# Fitting a minibinder to chemiosmotic efflux system C protein A

How do you cover a patch of oily and aromatic side chains when charged ones sit right beside it? That is the problem posed by this mostly helical site on chemiosmotic efflux system C protein A, from Pseudomonadota. Every structure and binding effect described here is predicted by computation, not measured.

Target: MIFKQTIAAVLTTTLLATATVALPAHASETTPVRIPATSAAIWQAIDKETAILDTLMQTGKLEELHHHAFAIRDLVAALPSHSGSLPAGKVAQIKTSGKYVATLAERLDAAGDAKDKAAATSNLRKLKEVLKGIRANE

Starting binder: SEIEADARLIGDMVGILRRLVAAHAADPRSTPRENVENHRSLVEKFIDELANGSGTPEARRAAAELRERADRLR

Predicted starting complex, target first:
């Protein structure tokens, strides 16, 4: 009985300290390396990744599409938290349309893995149109 | 199939169009007409691409159903 209660109390204390250190500590790297600090810089990164996708499609390097498609997904997912000057309704639309970007990124990855250039081309075109619609909110 | 995946994506987008039309009617300042029409334009573009892409009766039927749903939101 005594060791059960002591162990539970120690684990509870350790869990609180561990949870504080383990999860929030990695958030400090999200700004300078992978996610630019402003929505304008995020859009510049999206444009760069999109241009790389175009080159990969033209050169037939379909196995590399997923790196850049998923980078775009993650950049778009960061836009809501960098859009504090926009009305809440527009931020909600960016969040919703980001789900379409994630869906199209997964479809682009699958098409690339299957070496299906026609499906990859079609899904990239749709991805670009969704991105244009998101950008129109700004 | 790509047709089924397109139909599901566009169907979800038509659902968002319905919400945008309602939000504009409720508060035009927070949801301007331009935002609704930009989304509508994207929906219509994807419907057109589905109808004209593979050229199959399946794709044309899916596109026709989606267009009817979207047109009810005008």
């Amino acid at each position: 009985m005594i060791f059960k209660q002591t162990i539970a109390a120690v684990l509870t204390t350790t869990l609180l300290a561990t949870a504080t250190v383990a999860l929030p500590a990695h958030a400090s790297e999200t700004t300078p390396v992978r996610i630019p600090a402003t929505s304008a810089a995020i859009w510049q990164a999206i444009d760069k990744e999109t241009a790389i996708l175009d080159t990969l499609m033209q050169t037939g390097k379909l196995e590399e599409l997923h790196h850049h498609a998923f980078a775009i997904r993650d950049l778009v997912a960061a836009l809501p938290s960098h859009s504090g000057s926009l009305p809440a309704g527009k931020v909600a639309q960016i969040k919703t349309s980001g789900k379409y970007v994630a869906t199209l990124a997964e479809r682009l990855d699958a098409a690339g893995d299957a070496k299906d250039k026609a499906a990859a081309t079609s899904n990239l075109r749709k991805l670009k149109e969704v991105l244009k619609g998101i950008r129109a909110n700004e | 199939s790509e047709i089924e995946a397109d139909a599901r994506l566009i169907g979800d987008m038509v659902g968002i169009l319905r919400r945008l039309v309602a939000a504009h009617a409720a508060d035009p300042r927070s949801t301007p007409r331009e935002n609704v029409e930009n989304h509508r334009s994207l929906v219509e573009k994807f419907i057109d691409e589905l109808a004209n892409g593979s050229g199959t009766p399946e794709a044309r039927r899916a596109a026709a159903e989606l267009r009817e749903r979207a047109d009810r939101l005008r």

Each variant is compared with the parent sequence, the best design so far. Mutations are always in the 74-residue binder, and residues numbered above 74 belong to the target.

## Aspartate 6 to tyrosine, glutamate 49 to glutamine

Asp6, on the binder's first helix, forms salt bridges with Arg107 and Lys126, while Glu49, on the second, pairs with Arg125. Replacing both is expected to hurt badly. No reliable pose emerges, though losing two acids that face basic residues is a plausible cause.

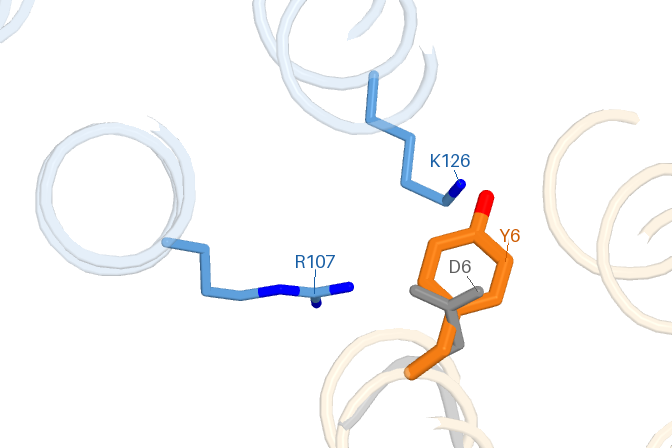
Aspartate 6 to tyrosine on the parent's pose, near Arg107 and Lys126 (old side chain gray, new orange, target blue). In every panel, a dashed line is a polar contact in that particular model; the discussion ignores those that don't recur across predictions.

## Phenylalanine 46 to tyrosine

Phe46, on the second helix, rests against Lys126, Glu129 and Val130. Adding a hydroxyl is expected to hurt. Tyrosine hydrogen-bonds to Glu129 but leaves Val130, suggesting that the nonpolar contact matters more.

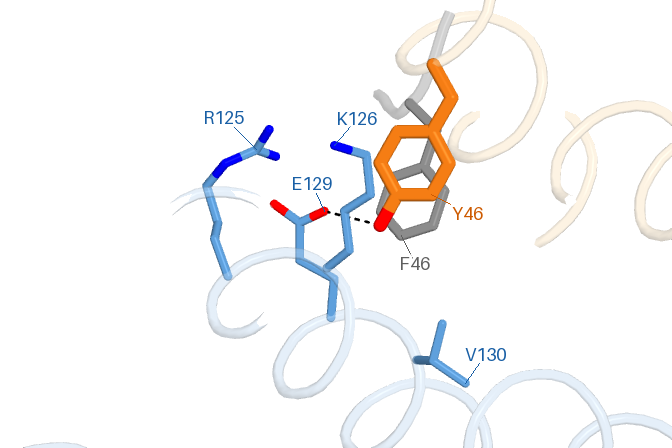
Phenylalanine 46 to tyrosine, with Arg125, Lys126, Glu129 and Val130.

## Glutamate 2 to aspartate, leucine 20 to valine

On the first helix, Glu2 pairs with Arg107, touches Ala119 and hydrogen-bonds to Asn123, and Leu20 meets Gln93. Shortening both is expected to help, and this becomes the parent sequence. The contacts don't readily explain why: Asp2 sits near like-charged Asp116 and Val20 only grazes Thr96, although Leu9 finds new partners.

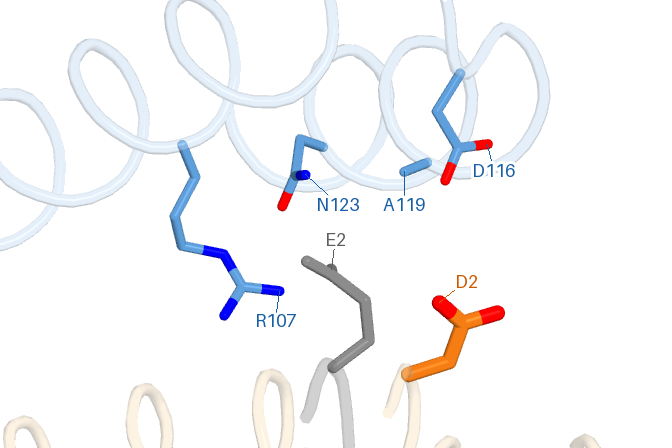
Glutamate 2 to aspartate, with Arg107, Asp116, Ala119 and Asn123.

## Asparagine 35 to glutamate

Asn35, on the second helix, hydrogen-bonds to the Gly89 backbone and touches Gln93. Glutamate is expected to hurt greatly. It keeps only the Gln93 contact, and its charge may be poorly accommodated here.

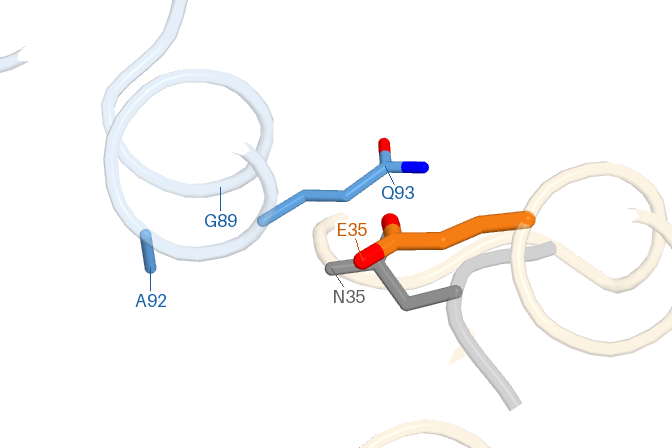
Asparagine 35 to glutamate, with Gly89, Ala92 and Gln93.

## Asparagine 35 and histidine 39 to leucine

Asn35 holds Gly89, while nearby His39 touches Thr96 and hydrogen-bonds to Gln93 and Tyr100. This pair is expected to hurt severely. Both leucines reach the target, but their packing may not repay the lost hydrogen bonds.

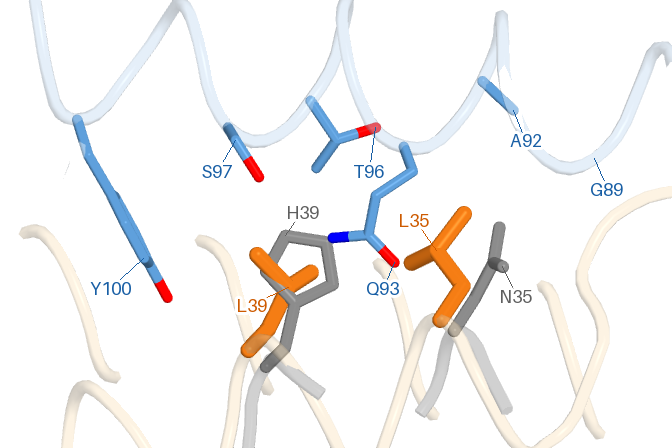
Leucines replacing Asn35 and His39, near Gly89, Gln93, Thr96 and Tyr100.

## Alanine 5 to leucine, leucine 42 to phenylalanine

Ala5 makes a backbone hydrogen bond with Arg107, and Leu42 leans on Tyr100. Enlarging both is expected to hurt substantially. Leu5 scarcely reaches Arg107, while Phe42 contacts Tyr100 and Val130. Extra bulk at either position could be responsible.

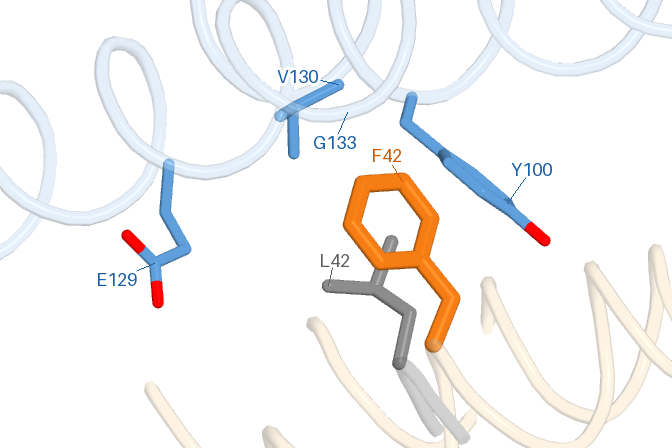
Leucine 42 to phenylalanine, with Tyr100, Glu129, Val130 and Gly133.

## Serine 30 to valine, asparagine 35 to leucine

Ser30, in a binder loop, brushes Ala88, Gly89 and Ala92, close to where Asn35 bonds to Gly89. Together the mutations are expected to hurt sharply. Leu35 settles against Gly89, Lys90 and Gln93, but Pro32 leaves Gly89 and His39 leaves Gln93, hinting at a disturbed local fit.

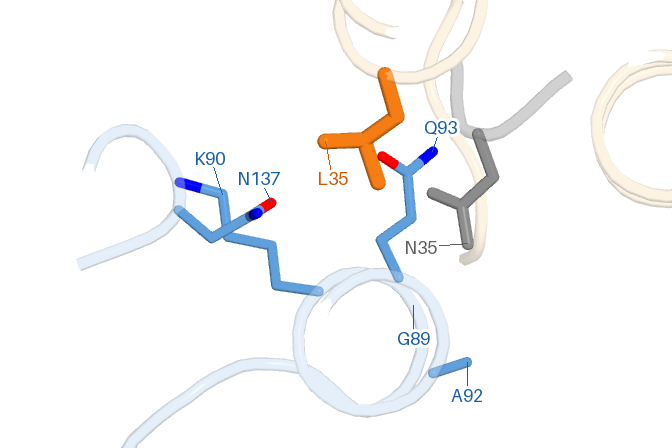
Asparagine 35 to leucine, with Gly89, Lys90, Ala92, Gln93 and Asn137.

## Alanine 5 to isoleucine, lysine 45 to alanine

Ala5 has its backbone bond with Arg107, and Lys45, on the second helix, pairs with Glu129. The variant is expected to hurt a great deal. Ile5 keeps the bond, whereas Ala45 makes no lasting contact. The effects of added bulk and a lost salt bridge cannot be separated.

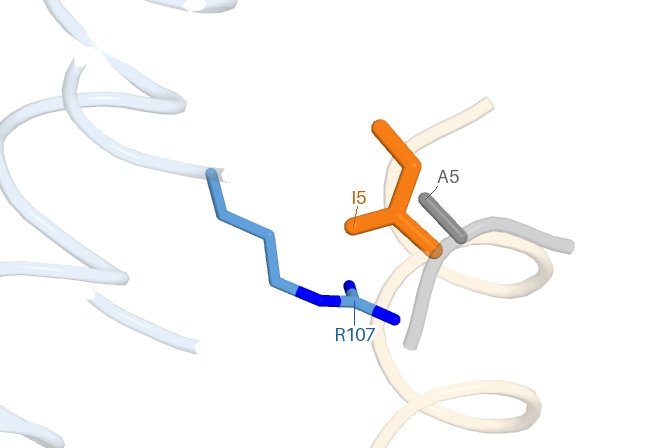
Alanine 5 to isoleucine, beside Arg107.

## Isoleucine 16 to aspartate

Ile16, on the first helix, lies against Lys99 and Tyr100. An acid here is expected to help, and it joins the parent sequence. Asp16 forms a salt bridge with Lys99, hydrogen-bonds to Tyr100 and touches Thr96, probably satisfying polar groups that isoleucine can only cover.

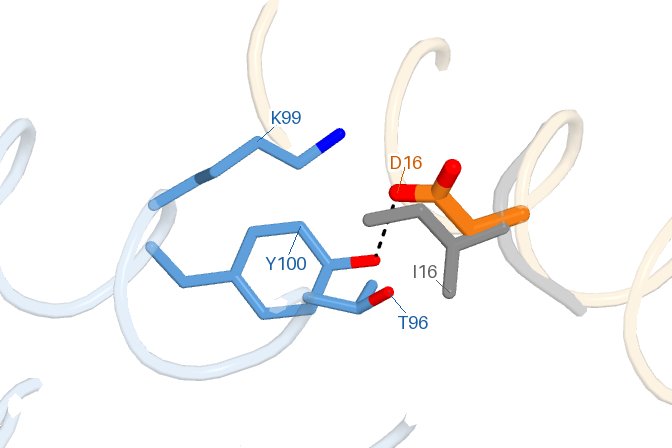
Isoleucine 16 to aspartate, with the old binder laid onto the new pose, near Thr96, Lys99 and Tyr100.

## Glutamate 49 to aspartate

Glu49 pairs with Arg125. The shorter acid is expected to make little difference and is not kept. Asp49 reaches both Arg125 and Lys126, so charge may matter more than length.

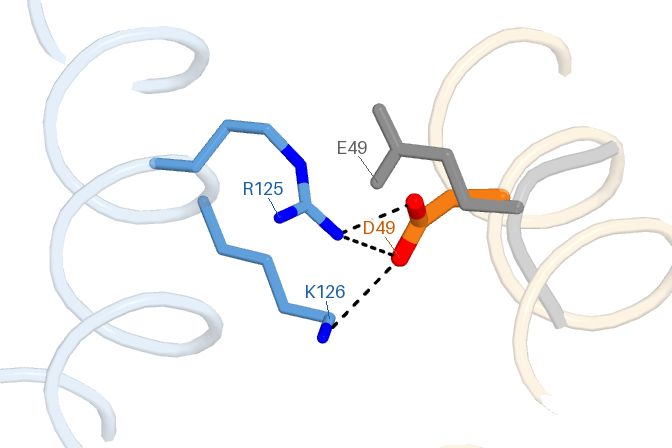
Glutamate 49 to aspartate, with Arg125 and Lys126.

## Aspartate 12 to alanine, aspartate 16 to leucine

Asp12 just skims Tyr100, while Asp16 engages Thr96, Lys99 and Tyr100. Removing both acids is expected to hurt. Ala12 gains a backbone bond with Tyr100 and Leu16 still packs there, but losing Asp16's polar interactions likely costs more.

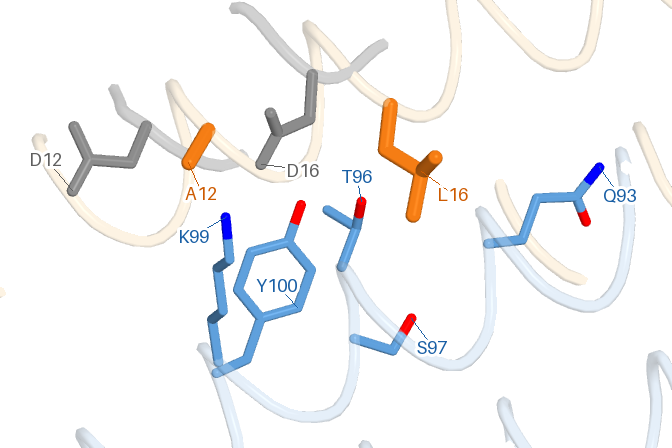
Aspartate 12 to alanine and aspartate 16 to leucine, near Gln93, Thr96, Lys99 and Tyr100.

## Asparagine 35 to serine, lysine 45 to histidine

Asn35 bonds to Gly89, and Lys45 rests on Glu129. Predicted binding is about the same, so the parent sequence stays. Ser35 bonds to Gln93 instead and His45 still meets Glu129, apparently an even trade.

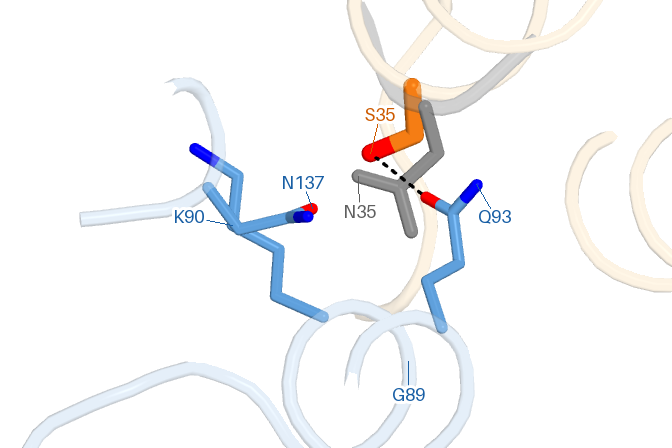
Asparagine 35 to serine, with Gly89, Lys90, Gln93 and Asn137.

## Aspartate 12 to tyrosine, serine 30 to tryptophan

Asp12 lightly touches Tyr100, and Ser30 now grips the Gly89 backbone through hydrogen bonds. Installing two aromatics is expected to hurt. Tyr12 stays peripheral, Trp30 trades those bonds for contact with Ala88, and the pose shifts, perhaps to accommodate the large ring.

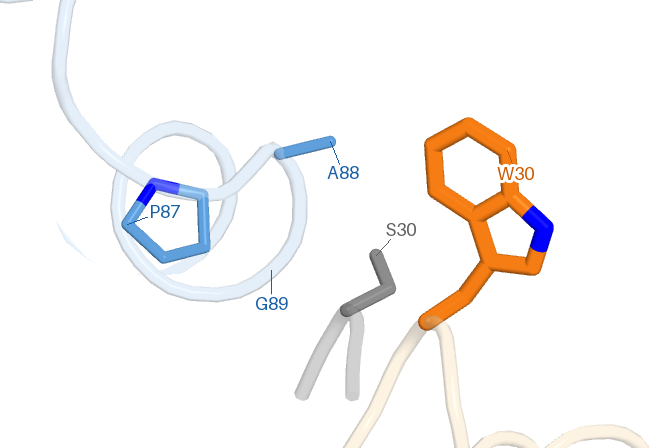
Serine 30 to tryptophan, with Pro87, Ala88 and Gly89.

## Valine 20 and asparagine 35 to leucine

Val20 hardly reaches Gln93, and Asn35 bonds to Gly89. This combination is expected to help, and both mutations are carried forward. The restored Leu20 meets Gln93, while Leu35 nestles among Gly89, Lys90, Gln93 and Asn137. Broader packing is the likely benefit, but Leu35 also appears in two much poorer variants, so its value seems to depend on context.

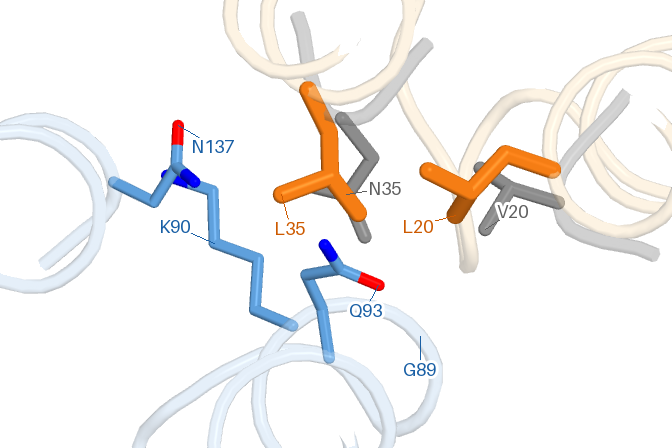
Leucines replacing Val20 and Asn35, with Gly89, Lys90, Gln93 and Asn137.

## Methionine 13 to tyrosine, glutamate 34 to phenylalanine

Met13 sits against Tyr100, and Glu34 grazes Asn137. The two rings are expected to hurt considerably. Tyr13 keeps Tyr100 and Phe34 reaches Lys90, yet Leu9 loses Leu104 and His39 loses Tyr100, possibly through crowding.

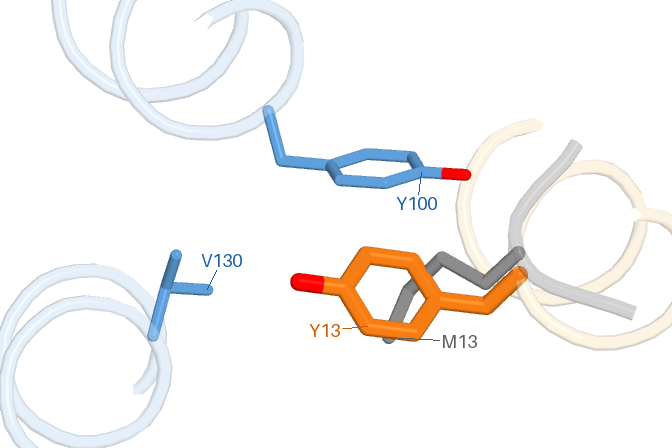
Methionine 13 to tyrosine, with Tyr100 and Val130.

## Threonine 31 to histidine

Loop residue Thr31 makes glancing contact with Gly89. Histidine is expected to be roughly neutral and is not adopted. It lies more fully against Gly89, but Ser30 loses a hydrogen bond there, which may cancel the gain.

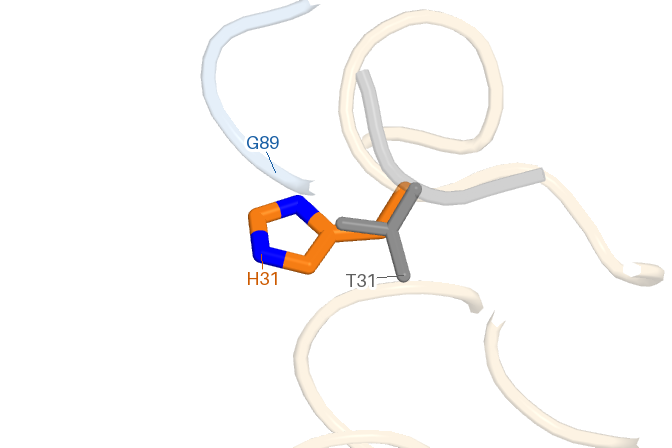
Threonine 31 to histidine, beside Gly89.

## Aspartate 6 to proline, serine 30 to valine

Asp6 bridges Arg107 and Lys126, and Ser30 bonds to Gly89. Changing both is expected to hurt. Pro6 loses the salt bridges and may strain its helix. Val30 touches Ala88 and keeps the backbone bond, but lacks serine's hydroxyl. Either could contribute.

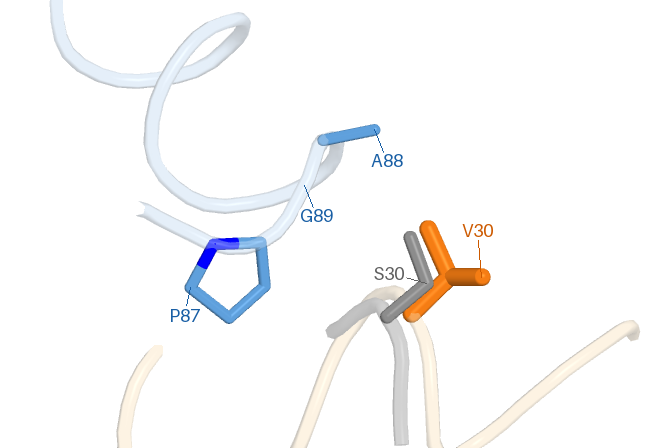
Serine 30 to valine, with Pro87, Ala88 and Gly89.

## Histidine 39 to methionine, lysine 45 to asparagine

His39 bonds to Gln93 and touches Tyr100, while Lys45 pairs with Glu129. The variant is expected to neither help nor hurt, leaving the parent sequence in place. Met39 keeps the Tyr100 contact and Asn45 only brushes Glu129, suggesting that both polar interactions are dispensable here.

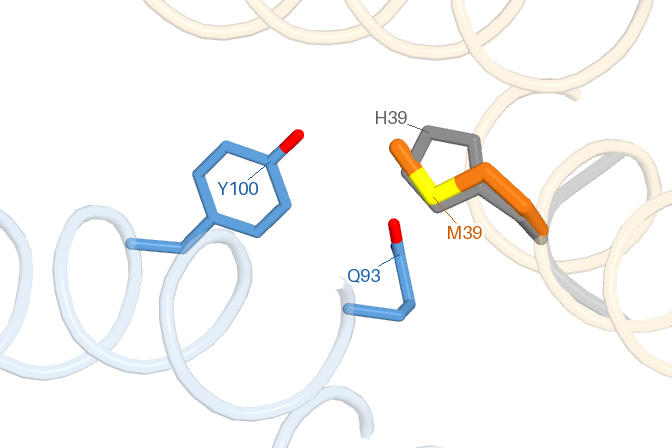
Histidine 39 to methionine, with Gln93 and Tyr100.

## What this target wants from a binder

The best design is the variant that puts leucine at both 20 and 35: SDIEADARLIGDMVGDLRRLVAAHAADPRSTPRELVENHRSLVEKFIDELANGSGTPEARRAAAELRERADRLR

It is predicted to bind far better than the start. Its net mutations are glutamate 2 to aspartate, isoleucine 16 to aspartate and asparagine 35 to leucine.

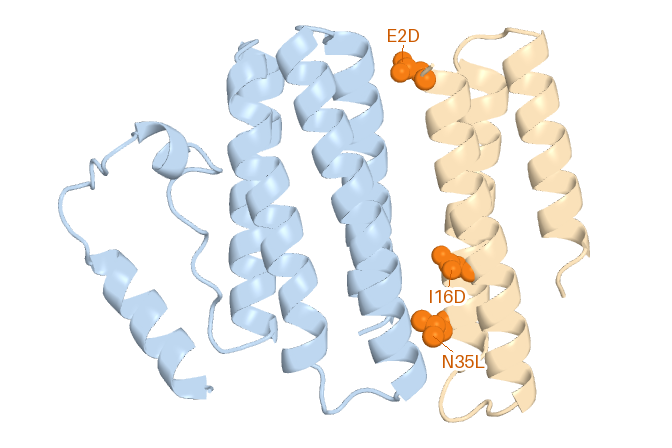
The final complex, with the target pale blue, the binder pale orange and side chains that differ from the start as orange spheres.

The predictions favor a nonpolar center, with Leu9 and Met13 on the target's Tyr100, and Leu42 and Phe46 against Glu129 and Val130. Around it they favor acids: Asp6 facing Arg107 and Lys126, Asp16 near Lys99 and Tyr100, and either acid at 49 facing Arg125. Toward Gly89 and Gln93, they prefer a small, hydrogen-bonding serine at 30 alongside leucines at 20 and 35. Positions 31, 39 and 45 tolerate some substitution.

Single mutations argue against tyrosine at 46 and glutamate at 35. Paired mutations warn, less conclusively, against removing the acid at 6 or adding bulk at 5, 13, 30 and 42.